Designing a minibinder against ZapB

The target was ZapB, a bacterial cell division protein, here from Desulfovibrionaceae.

Target sequence: MATGNAVNDNGLEQELNLLKQQYERLREDKVRTEQNLDNIGRQLAELEEQAAQQYGTSDPEKLSQLLEEKRTENSRLVAEYRAHITSIVDGLQKLENGGGQ

The site was a largely helical stretch running from about N36 to Y81, with a loop around S58. The binder had 63 residues and two helices.

Starting binder: SRRRRRRRRRARSAVSELRRRARAAAASDDDGGGRLARFYRILAGLAIEELIRMLAPEIREFR

A model of the two together, with the target as the first chain:
Amino acid sequence: MATGNAVNDNGLEQELNLLKQQYERLREDKVRTEQNLDNIGRQLAELEEQAAQQYGTSDPEKLSQLLEEKRTENSRLVAEYRAHITSIVDGLQKLENGGGQ
Amino acid sequence: SRRRRRRRRRARSAVSELRRRARAAAASDDDGGGRLARFYRILAGLAIEELIRMLAPEIREFR
């Protein structure tokens, strides 16, 4: 294919300039993404160390299981409290309705 | 008491911070951001359950 036509050269130059701009943008995005991944990696390592110190494991699945165990226990405590308060309120209502009988 | 209320306030602030970091990590559009967000969410959940347990002595006193 012959090259050197002034119209073809001008069109190719414009296309190369657009591709260059797109390449520079992609390169900047790549650098930013790499910096974000480095940041994420550092934060994950810190959280793993913190979890190991505080909960004895850094495994997210074991931590999730621990969370569910604590939720279940706390739900039982709250239900017990609610039942106790309801009993007190019912007893006070009977005293008020009975007029001190 | 004043000391117990201060402890609750500090724990509540820790939950808010962990949730904020989970949202910021989730805004990352890659797999690494999702793992970090999940980790922050789990830790926020554990902190919330500790807040609930700070009420446990008061609940037991009503027995």
């Amino acid at each position: 294919m012959a090259t050197g036509n002034a119209v073809n050269d001008n069109g190719l130059e414009q296309e190369l300039n657009l591709l260059k701009q797109q390449y520079e943008r992609l390169r900047e995005d790549k650098v930013r993404t790499e910096q974000n991944l480095d940041n994420i990696g550092r934060q994950l390592a810190e959280l793993e160390e913190q979890a190991a110190q505080q909960y004895g494991t850094s495994d997210p699945e074991k931590l999730s299981q621990l969370l569910e165990e604590k939720r279940t226990e706390n739900s039982r405590l709250v239900a017990e409290y609610r039942a106790h308060i309801t009993s007190i309120v019912d007893g006070l209502q009977k005293l008020e309705n009975g007029g001190g009988q | 008491s004043r000391r117990r209320r201060r402890r609750r306030r500090r724990a509540r602030s820790a939950v808010s911070e962990l949730r904020r970091r989970a949202r910021a990590a989730a805004a990352s559009d890659d797999d690494g951001g999702g793992r970090l967000a999940r980790f922050y969410r789990i830790l926020a959940g554990l902190a919330i359950e500790e807040l609930i347990r700070m009420l446990a002595p008061e609940i037991r006193e009503f027995r």

All structures and binding outcomes here were computed rather than measured. Each trial was made on, and compared with, the best design so far, called the baseline.

Trial 1 made the replacement I42V in the binder's second helix, which was predicted to diminish binding. I42 had rested against target P60 and L63, whereas valine reached only L63. The shorter side chain probably left this hydrophobic patch underfilled, so I42 stayed.

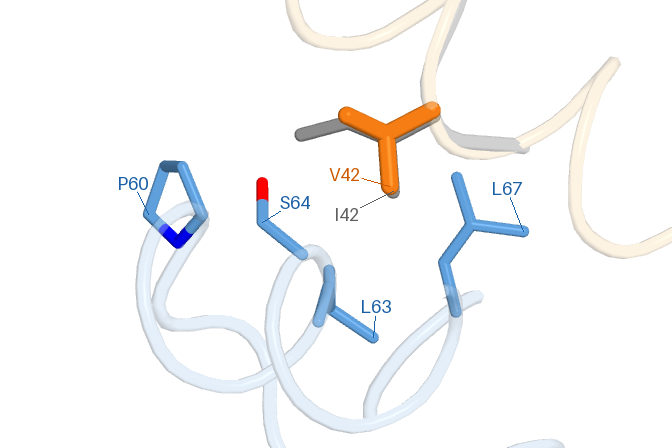
I42V beside target P60, L63, S64 and L67, with the old side chain gray, the new one orange and target residues blue. Here and below, any dashes link polar atoms that lie close in one sampled model; only those that persist from model to model count as bonds in the text.

Trial 2 tested R53Q, which was predicted to be harmless but no help. Arginine had formed a salt bridge with target E73 and leaned on N74, while glutamine only grazed K70 and N74. The bridge apparently added little. The baseline was unchanged.

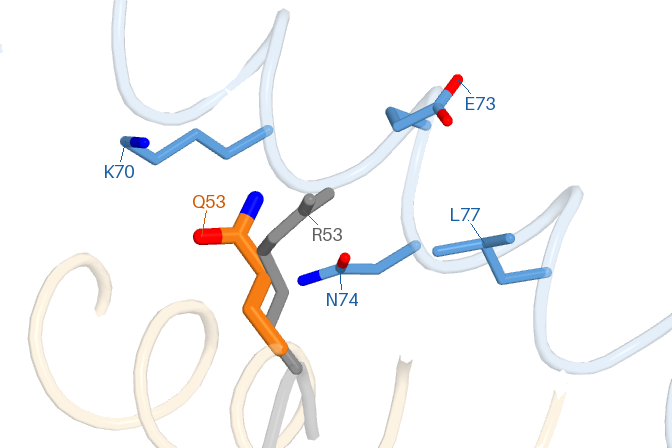
R53Q with target K70, E73, N74 and L77.

Trial 3 combined F39M and E49D and was predicted to be very harmful. F39 had sat among target L47, E48, A51, P60 and L63. E49 had lain along K70 and R71, with a salt bridge to R71 and hydrogen bonds to N74. A shorter aspartate might miss those partners, but the variant could not be placed reliably and neither replacement could be singled out. Both were dropped.

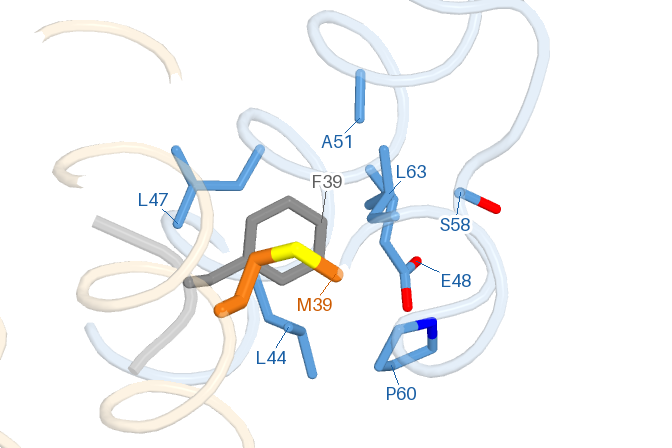
F39M among target L44, L47, E48, A51, S58, P60 and L63.

In trial 4, D30F, L36W and I42M made the design far less likely to bind, by the model, and were discarded. Loop residue D30 had skimmed target L37 and I40, L36 had nestled against I40, Q43 and L44, and I42 had covered P60 and L63. Tryptophan may have been too bulky for the leucine's place, though no dependable complex emerged to show it.

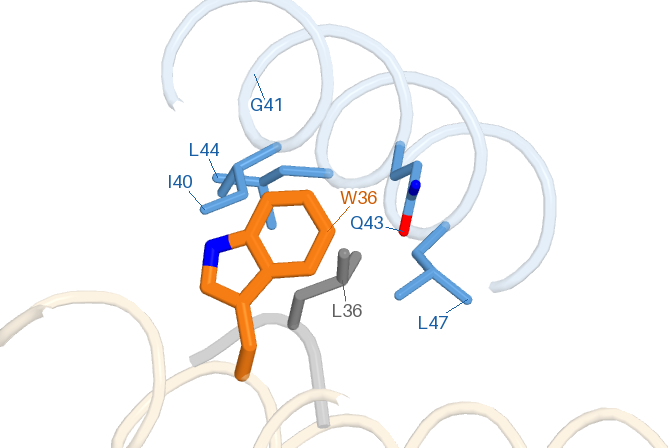
L36W near target I40, G41, Q43, L44 and L47.

Trial 5 introduced R35Y, L43V and I52N, together predicted to boost binding. R35 had hardly reached target L44, but tyrosine lay against both L44 and P60, a plausible fit for an aromatic ring. V43 retained the leucine's contact with target L47, and N52 touched N74 more lightly than isoleucine had. Binder F39 also gained target L44 and S58. The tyrosine was an appealing explanation but was not tested alone. All three entered the baseline.

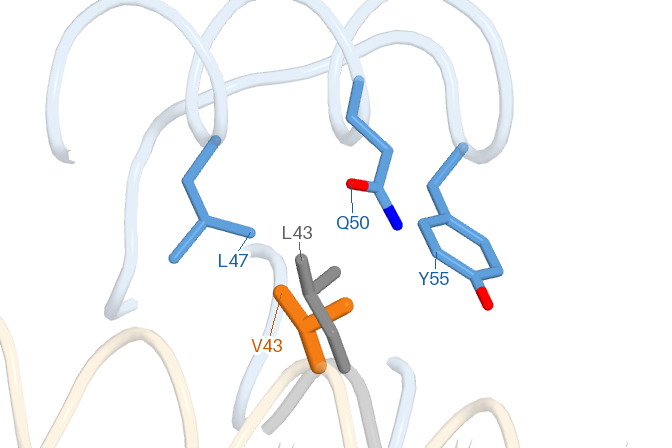
L43V next to target L47, Q50 and Y55.

Trial 6 tried Y35D, F39L and L46F, which were expected to hurt badly and were not kept. Y35 and F39 had shared the patch around target L44 and P60, and L46 had fitted among Y55, L63, L66, L67 and K70. The new complex was too uncertain to inspect. A charge on the first patch or a rigid ring in the second could each have been costly.

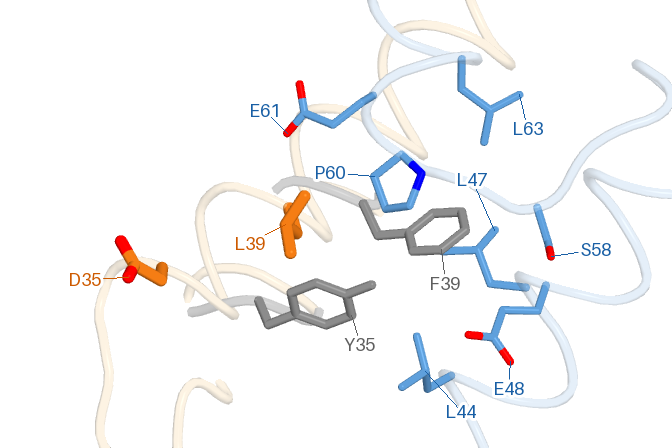
F39L and Y35D, with the variant laid onto the earlier design's pose, near target L44, L47, E48, S58, P60, E61 and L63.

Trial 7 paired F39L with A47E and was predicted to be helpful. Leucine covered less than phenylalanine, keeping target L47 and P60. Where alanine had only brushed target Y55, glutamate was long enough to hydrogen bond to it, and binder D30 settled against target L37. Credit could not be divided, but F39L alone seemed unlikely to explain trial 6. Both replacements were carried forward.

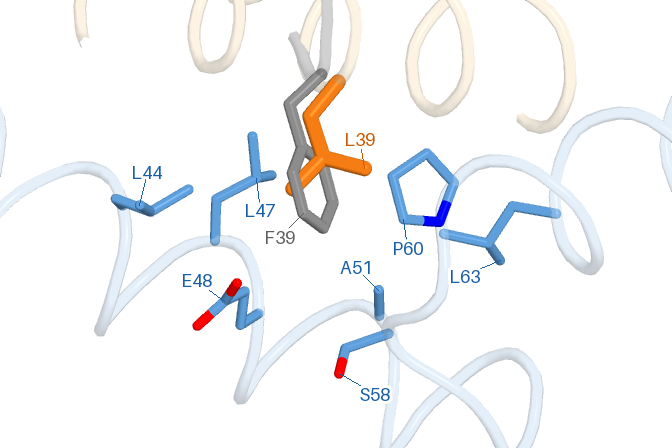
F39L with target L44, L47, E48, A51, S58, P60 and L63.

Trial 8 made S28V in the first helix, and this was expected to hurt. Valine pressed on target I40, which serine had barely reached, while binder D30 lost touch with L37 and I40. That exchange did not clearly explain the result, although valine might suit the end of a helix less well than serine. S28 remained.

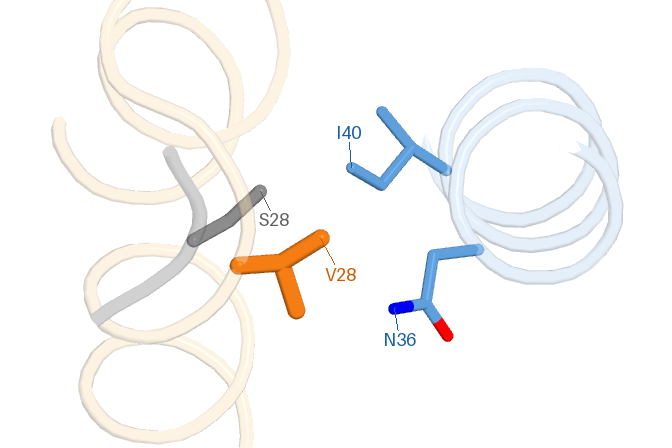
S28V beside target N36 and I40.

For trial 9, G32D, L36A and L46F were predicted to diminish binding sharply. G32 had been just within reach of target I40, L36 had covered I40, Q43 and L44, and L46 had filled the patch around L63, L66 and L67. No trustworthy placement was found. Trimming L36 probably sacrificed hydrophobic contact, and L46F had now featured in two large setbacks, though never alone. None was kept.

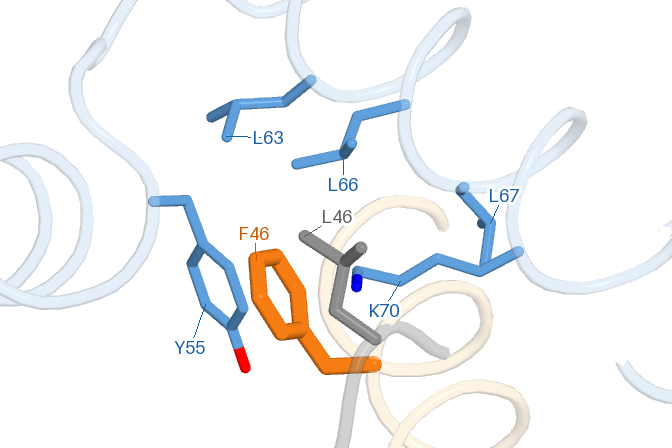
L46F, with the variant laid onto the earlier design's pose, among target Y55, L63, L66, L67 and K70.

Trial 10 brought together D30I and R53Q, predicted to be very harmful. Isoleucine extended the loop's contacts from target L37 and I40 to T33 and N36, and Q53 only grazed K70 and N74. Farther away, binder E50 met target Y55, but E47 lost its hydrogen bond there. Since R53Q had been neutral on an earlier baseline, suspicion fell on D30I, which may have disturbed the turn between the helices. The pair was rejected.

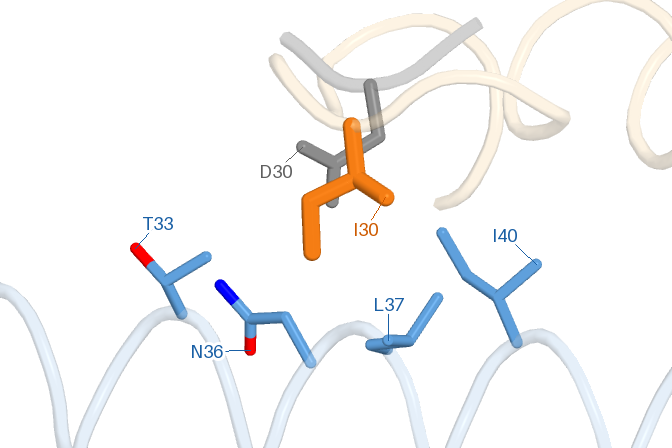
D30I with target T33, N36, L37 and I40.

With G32A in trial 11, the design became more likely to bind, by the model. Alanine touched target I40 as faintly as glycine had, and binder D30 let go of L37 and I40, so these contacts did not explain the gain. Alanine favors a helix far more than glycine does and may have steadied the start of the second helix. This became the baseline, in which binder S28 hydrogen bonded to target N36.

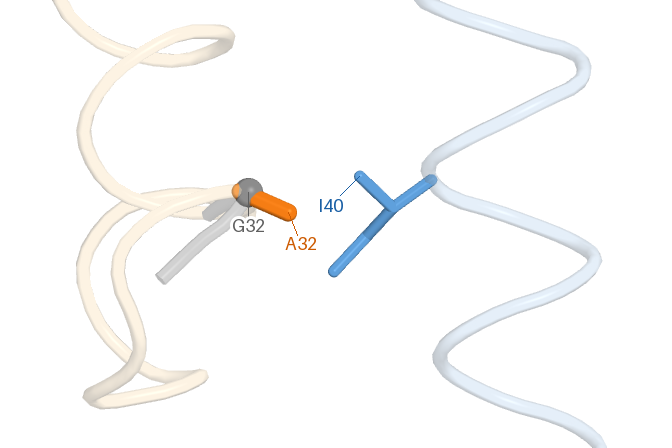
G32A next to target I40.

Trial 12 made A32R, G33A and I59A, a set expected to hurt greatly. Arginine skimmed target L37, I40, G41 and L44, where alanine had only brushed I40. Position 33 stayed marginally in touch with I40, and A59 lost the isoleucine's contact with Y81. The bond from binder S28 to target N36 also disappeared. The cause remained unclear, and the baseline stood.

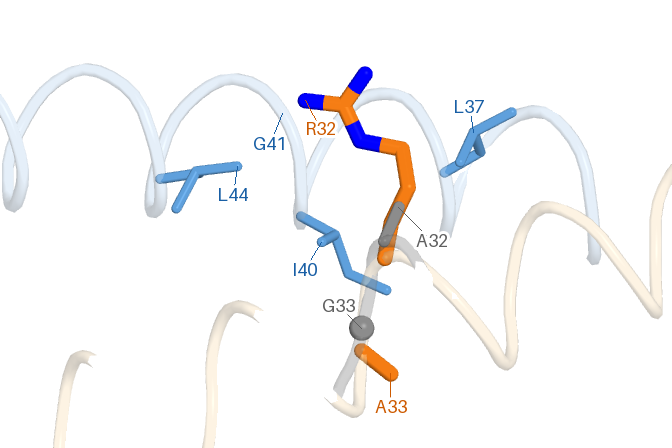
A32R and G33A near target L37, I40, G41 and L44.

Trial 13 took A32R alone, and no real change in binding was predicted. Arginine lay more fully on target I40 than alanine, and binder D30 regained I40, while S28 lost its bond to N36. Arginine also suits helices, which fitted the reading of trial 11, and by itself it could not account for trial 12. A32 was retained.

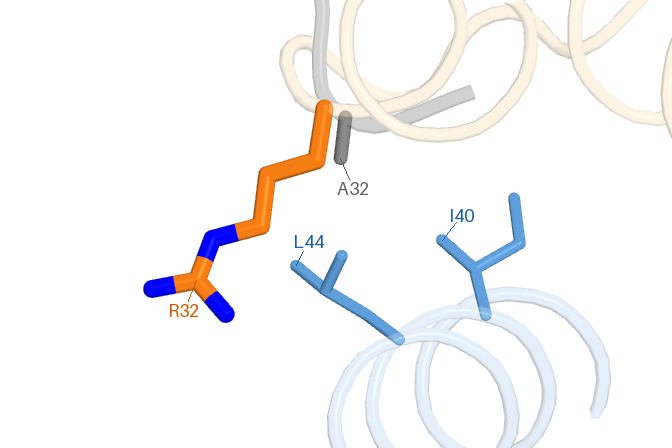
A32R beside target I40 and L44.

In trial 14, A56I and I59A were predicted to diminish binding. Position 56 went from grazing target L77 to lying against N74, L77 and V78, while A59 left Y81. The binder shifted, its first helix meeting target D9, L12 and E15, and its S28, Y40 and E47 lost hydrogen bonds to target N36, Q43 and Y55. The added bulk may have pushed it out of position. Neither replacement was adopted.

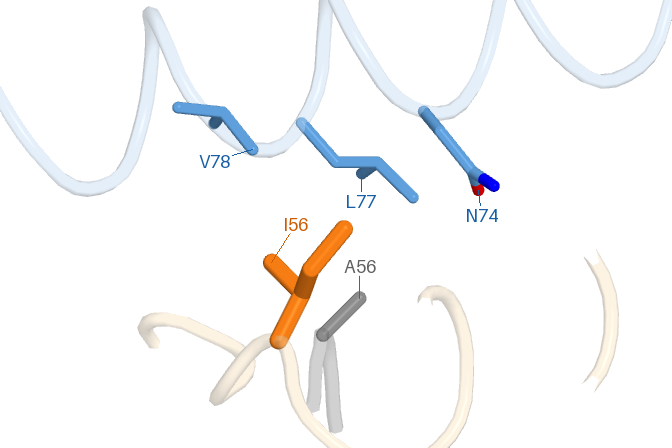
A56I against target N74, L77 and V78.

Trial 15 placed A11L, L18F and S28V in the first helix and was predicted to be strongly harmful. Position 11, previously without a steady partner, met target L16, L19 and K20. Position 18 moved from the edge of target L47 to Y23, L26 and K30, and position 28 traded its bond with N36 for a slight touch on L37. Binder Y40 and E47 lost their hydrogen bonds too. The new hydrophobic surface seemed to favor a different, poorer arrangement, and the set was dropped.

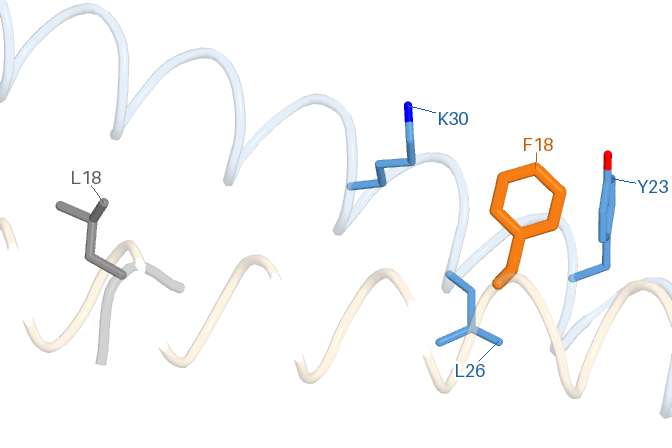
L18F, with the old binder laid onto the new pose, near target Y23, L26 and K30.

Trial 16 isolated I59A, which was predicted to be harmless, without any gain. Here alanine still contacted target Y81, as isoleucine had. A large side chain seemed unnecessary, pointing toward A56I, or the pairing, in trial 14. The baseline kept I59.

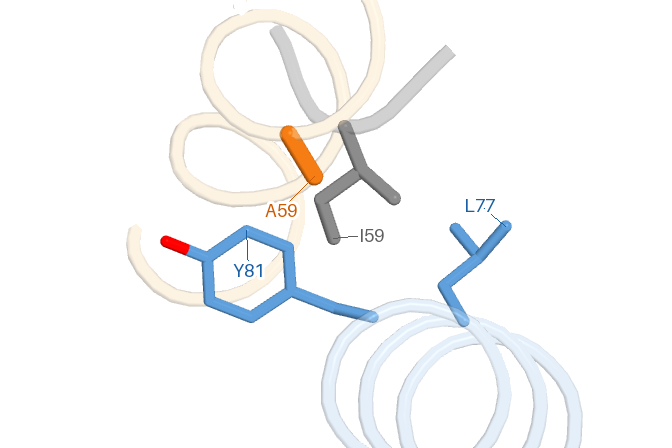
I59A with target L77 and Y81.

After A32R, G33A and R53Y in trial 17, the design was much less likely to bind, by the model. Position 32 moved from target I40 to L37, position 33 still brushed I40, and tyrosine rested on L77 where R53 had grazed N74. The binder shifted and lost its hydrogen bonds to target N36, Q43 and Y55. G33A, shared with trial 12, was a suspect, perhaps because the turn needed a flexible glycine, but it was never isolated. All three were discarded.

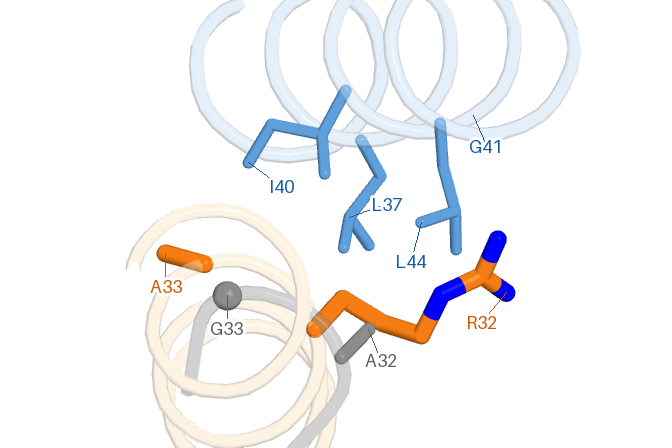
A32R and G33A alongside target L37, I40, G41 and L44.

Trial 18 changed the binder's tail with R60P and F62S, which were expected neither to help nor to hurt. Proline removed a positive charge from near target R76 and lightly touched H84. Position 62 had no lasting contact before or after, and binder E47 gained a hydrogen bond to target Q54. The tail apparently mattered little, and the baseline was left alone.

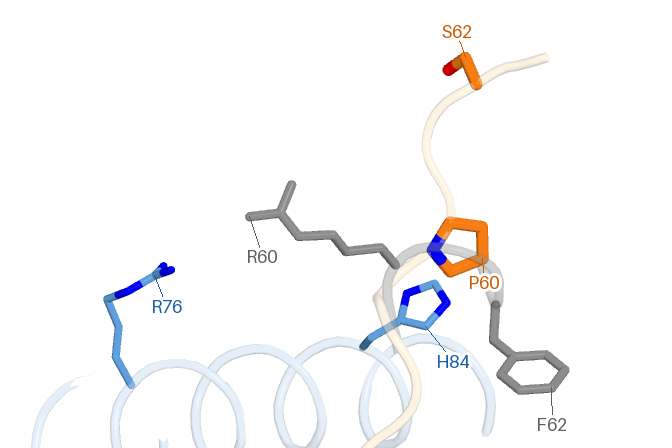
R60P and F62S near target R76 and H84.

Trial 19 tested A32M, predicted to leave binding about the same. Methionine covered target I40 better than alanine, but binder S28 lost its bond to N36. Like arginine, it was a longer helix-forming residue that offered no net advantage, so A32 stayed.

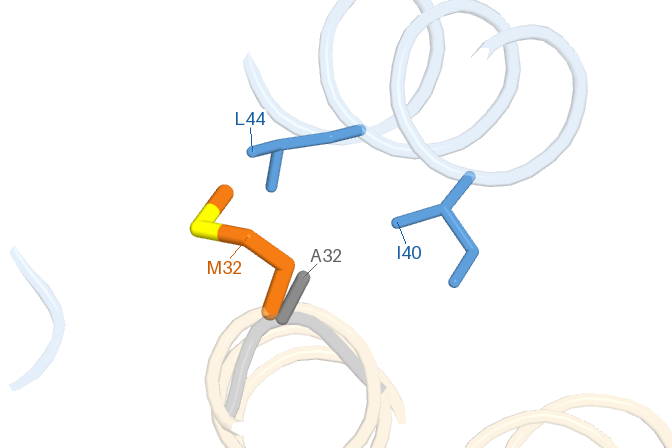
A32M beside target I40 and L44.

The best design was the one from trial 11, carrying G32A, R35Y, F39L, L43V, A47E and I52N. It had a confidently modelled interface and was predicted to bind far better than the start.

Final binder: SRRRRRRRRRARSAVSELRRRARAAAASDDDAGGYLARLYRIVAGLEIEELNRMLAPEIREFR

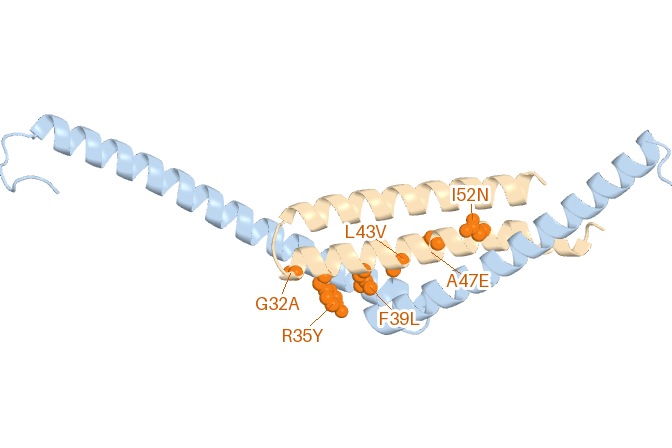
The final complex, with the target pale blue, the binder pale orange and side chains that differ from the start shown as orange spheres.

Overall, the predictions favored a hydrophobic stripe along the binder's second helix. Y35 and L36 covered the target around I40 and L44, L39 and V43 met target L47, I42 spanned P60 and L63, and L46 sat among Y55, L63, L66, L67 and K70. Medium-sized aliphatic side chains suited most of this stripe, with an aromatic ring at 35 and isoleucine preferred to valine at 42.

Polar partners lined the stripe in the favored design. Binder R38 paired with target E61, Y40 with Q43, E47 with Y55, and E49 with R71 and N74, although none was tested alone. Position 32 favored a helix former, and alanine was enough. Position 53 tolerated glutamine, and the tail from 59 onward accepted smaller residues.

The predictions argued against adding hydrophobic bulk to the first helix, the connecting loop or position 56, where extra contacts came with poorer results. They also favored leaving binder G33, L36, L46 and E49 as they were, with the caution that those positions were only ever changed alongside others.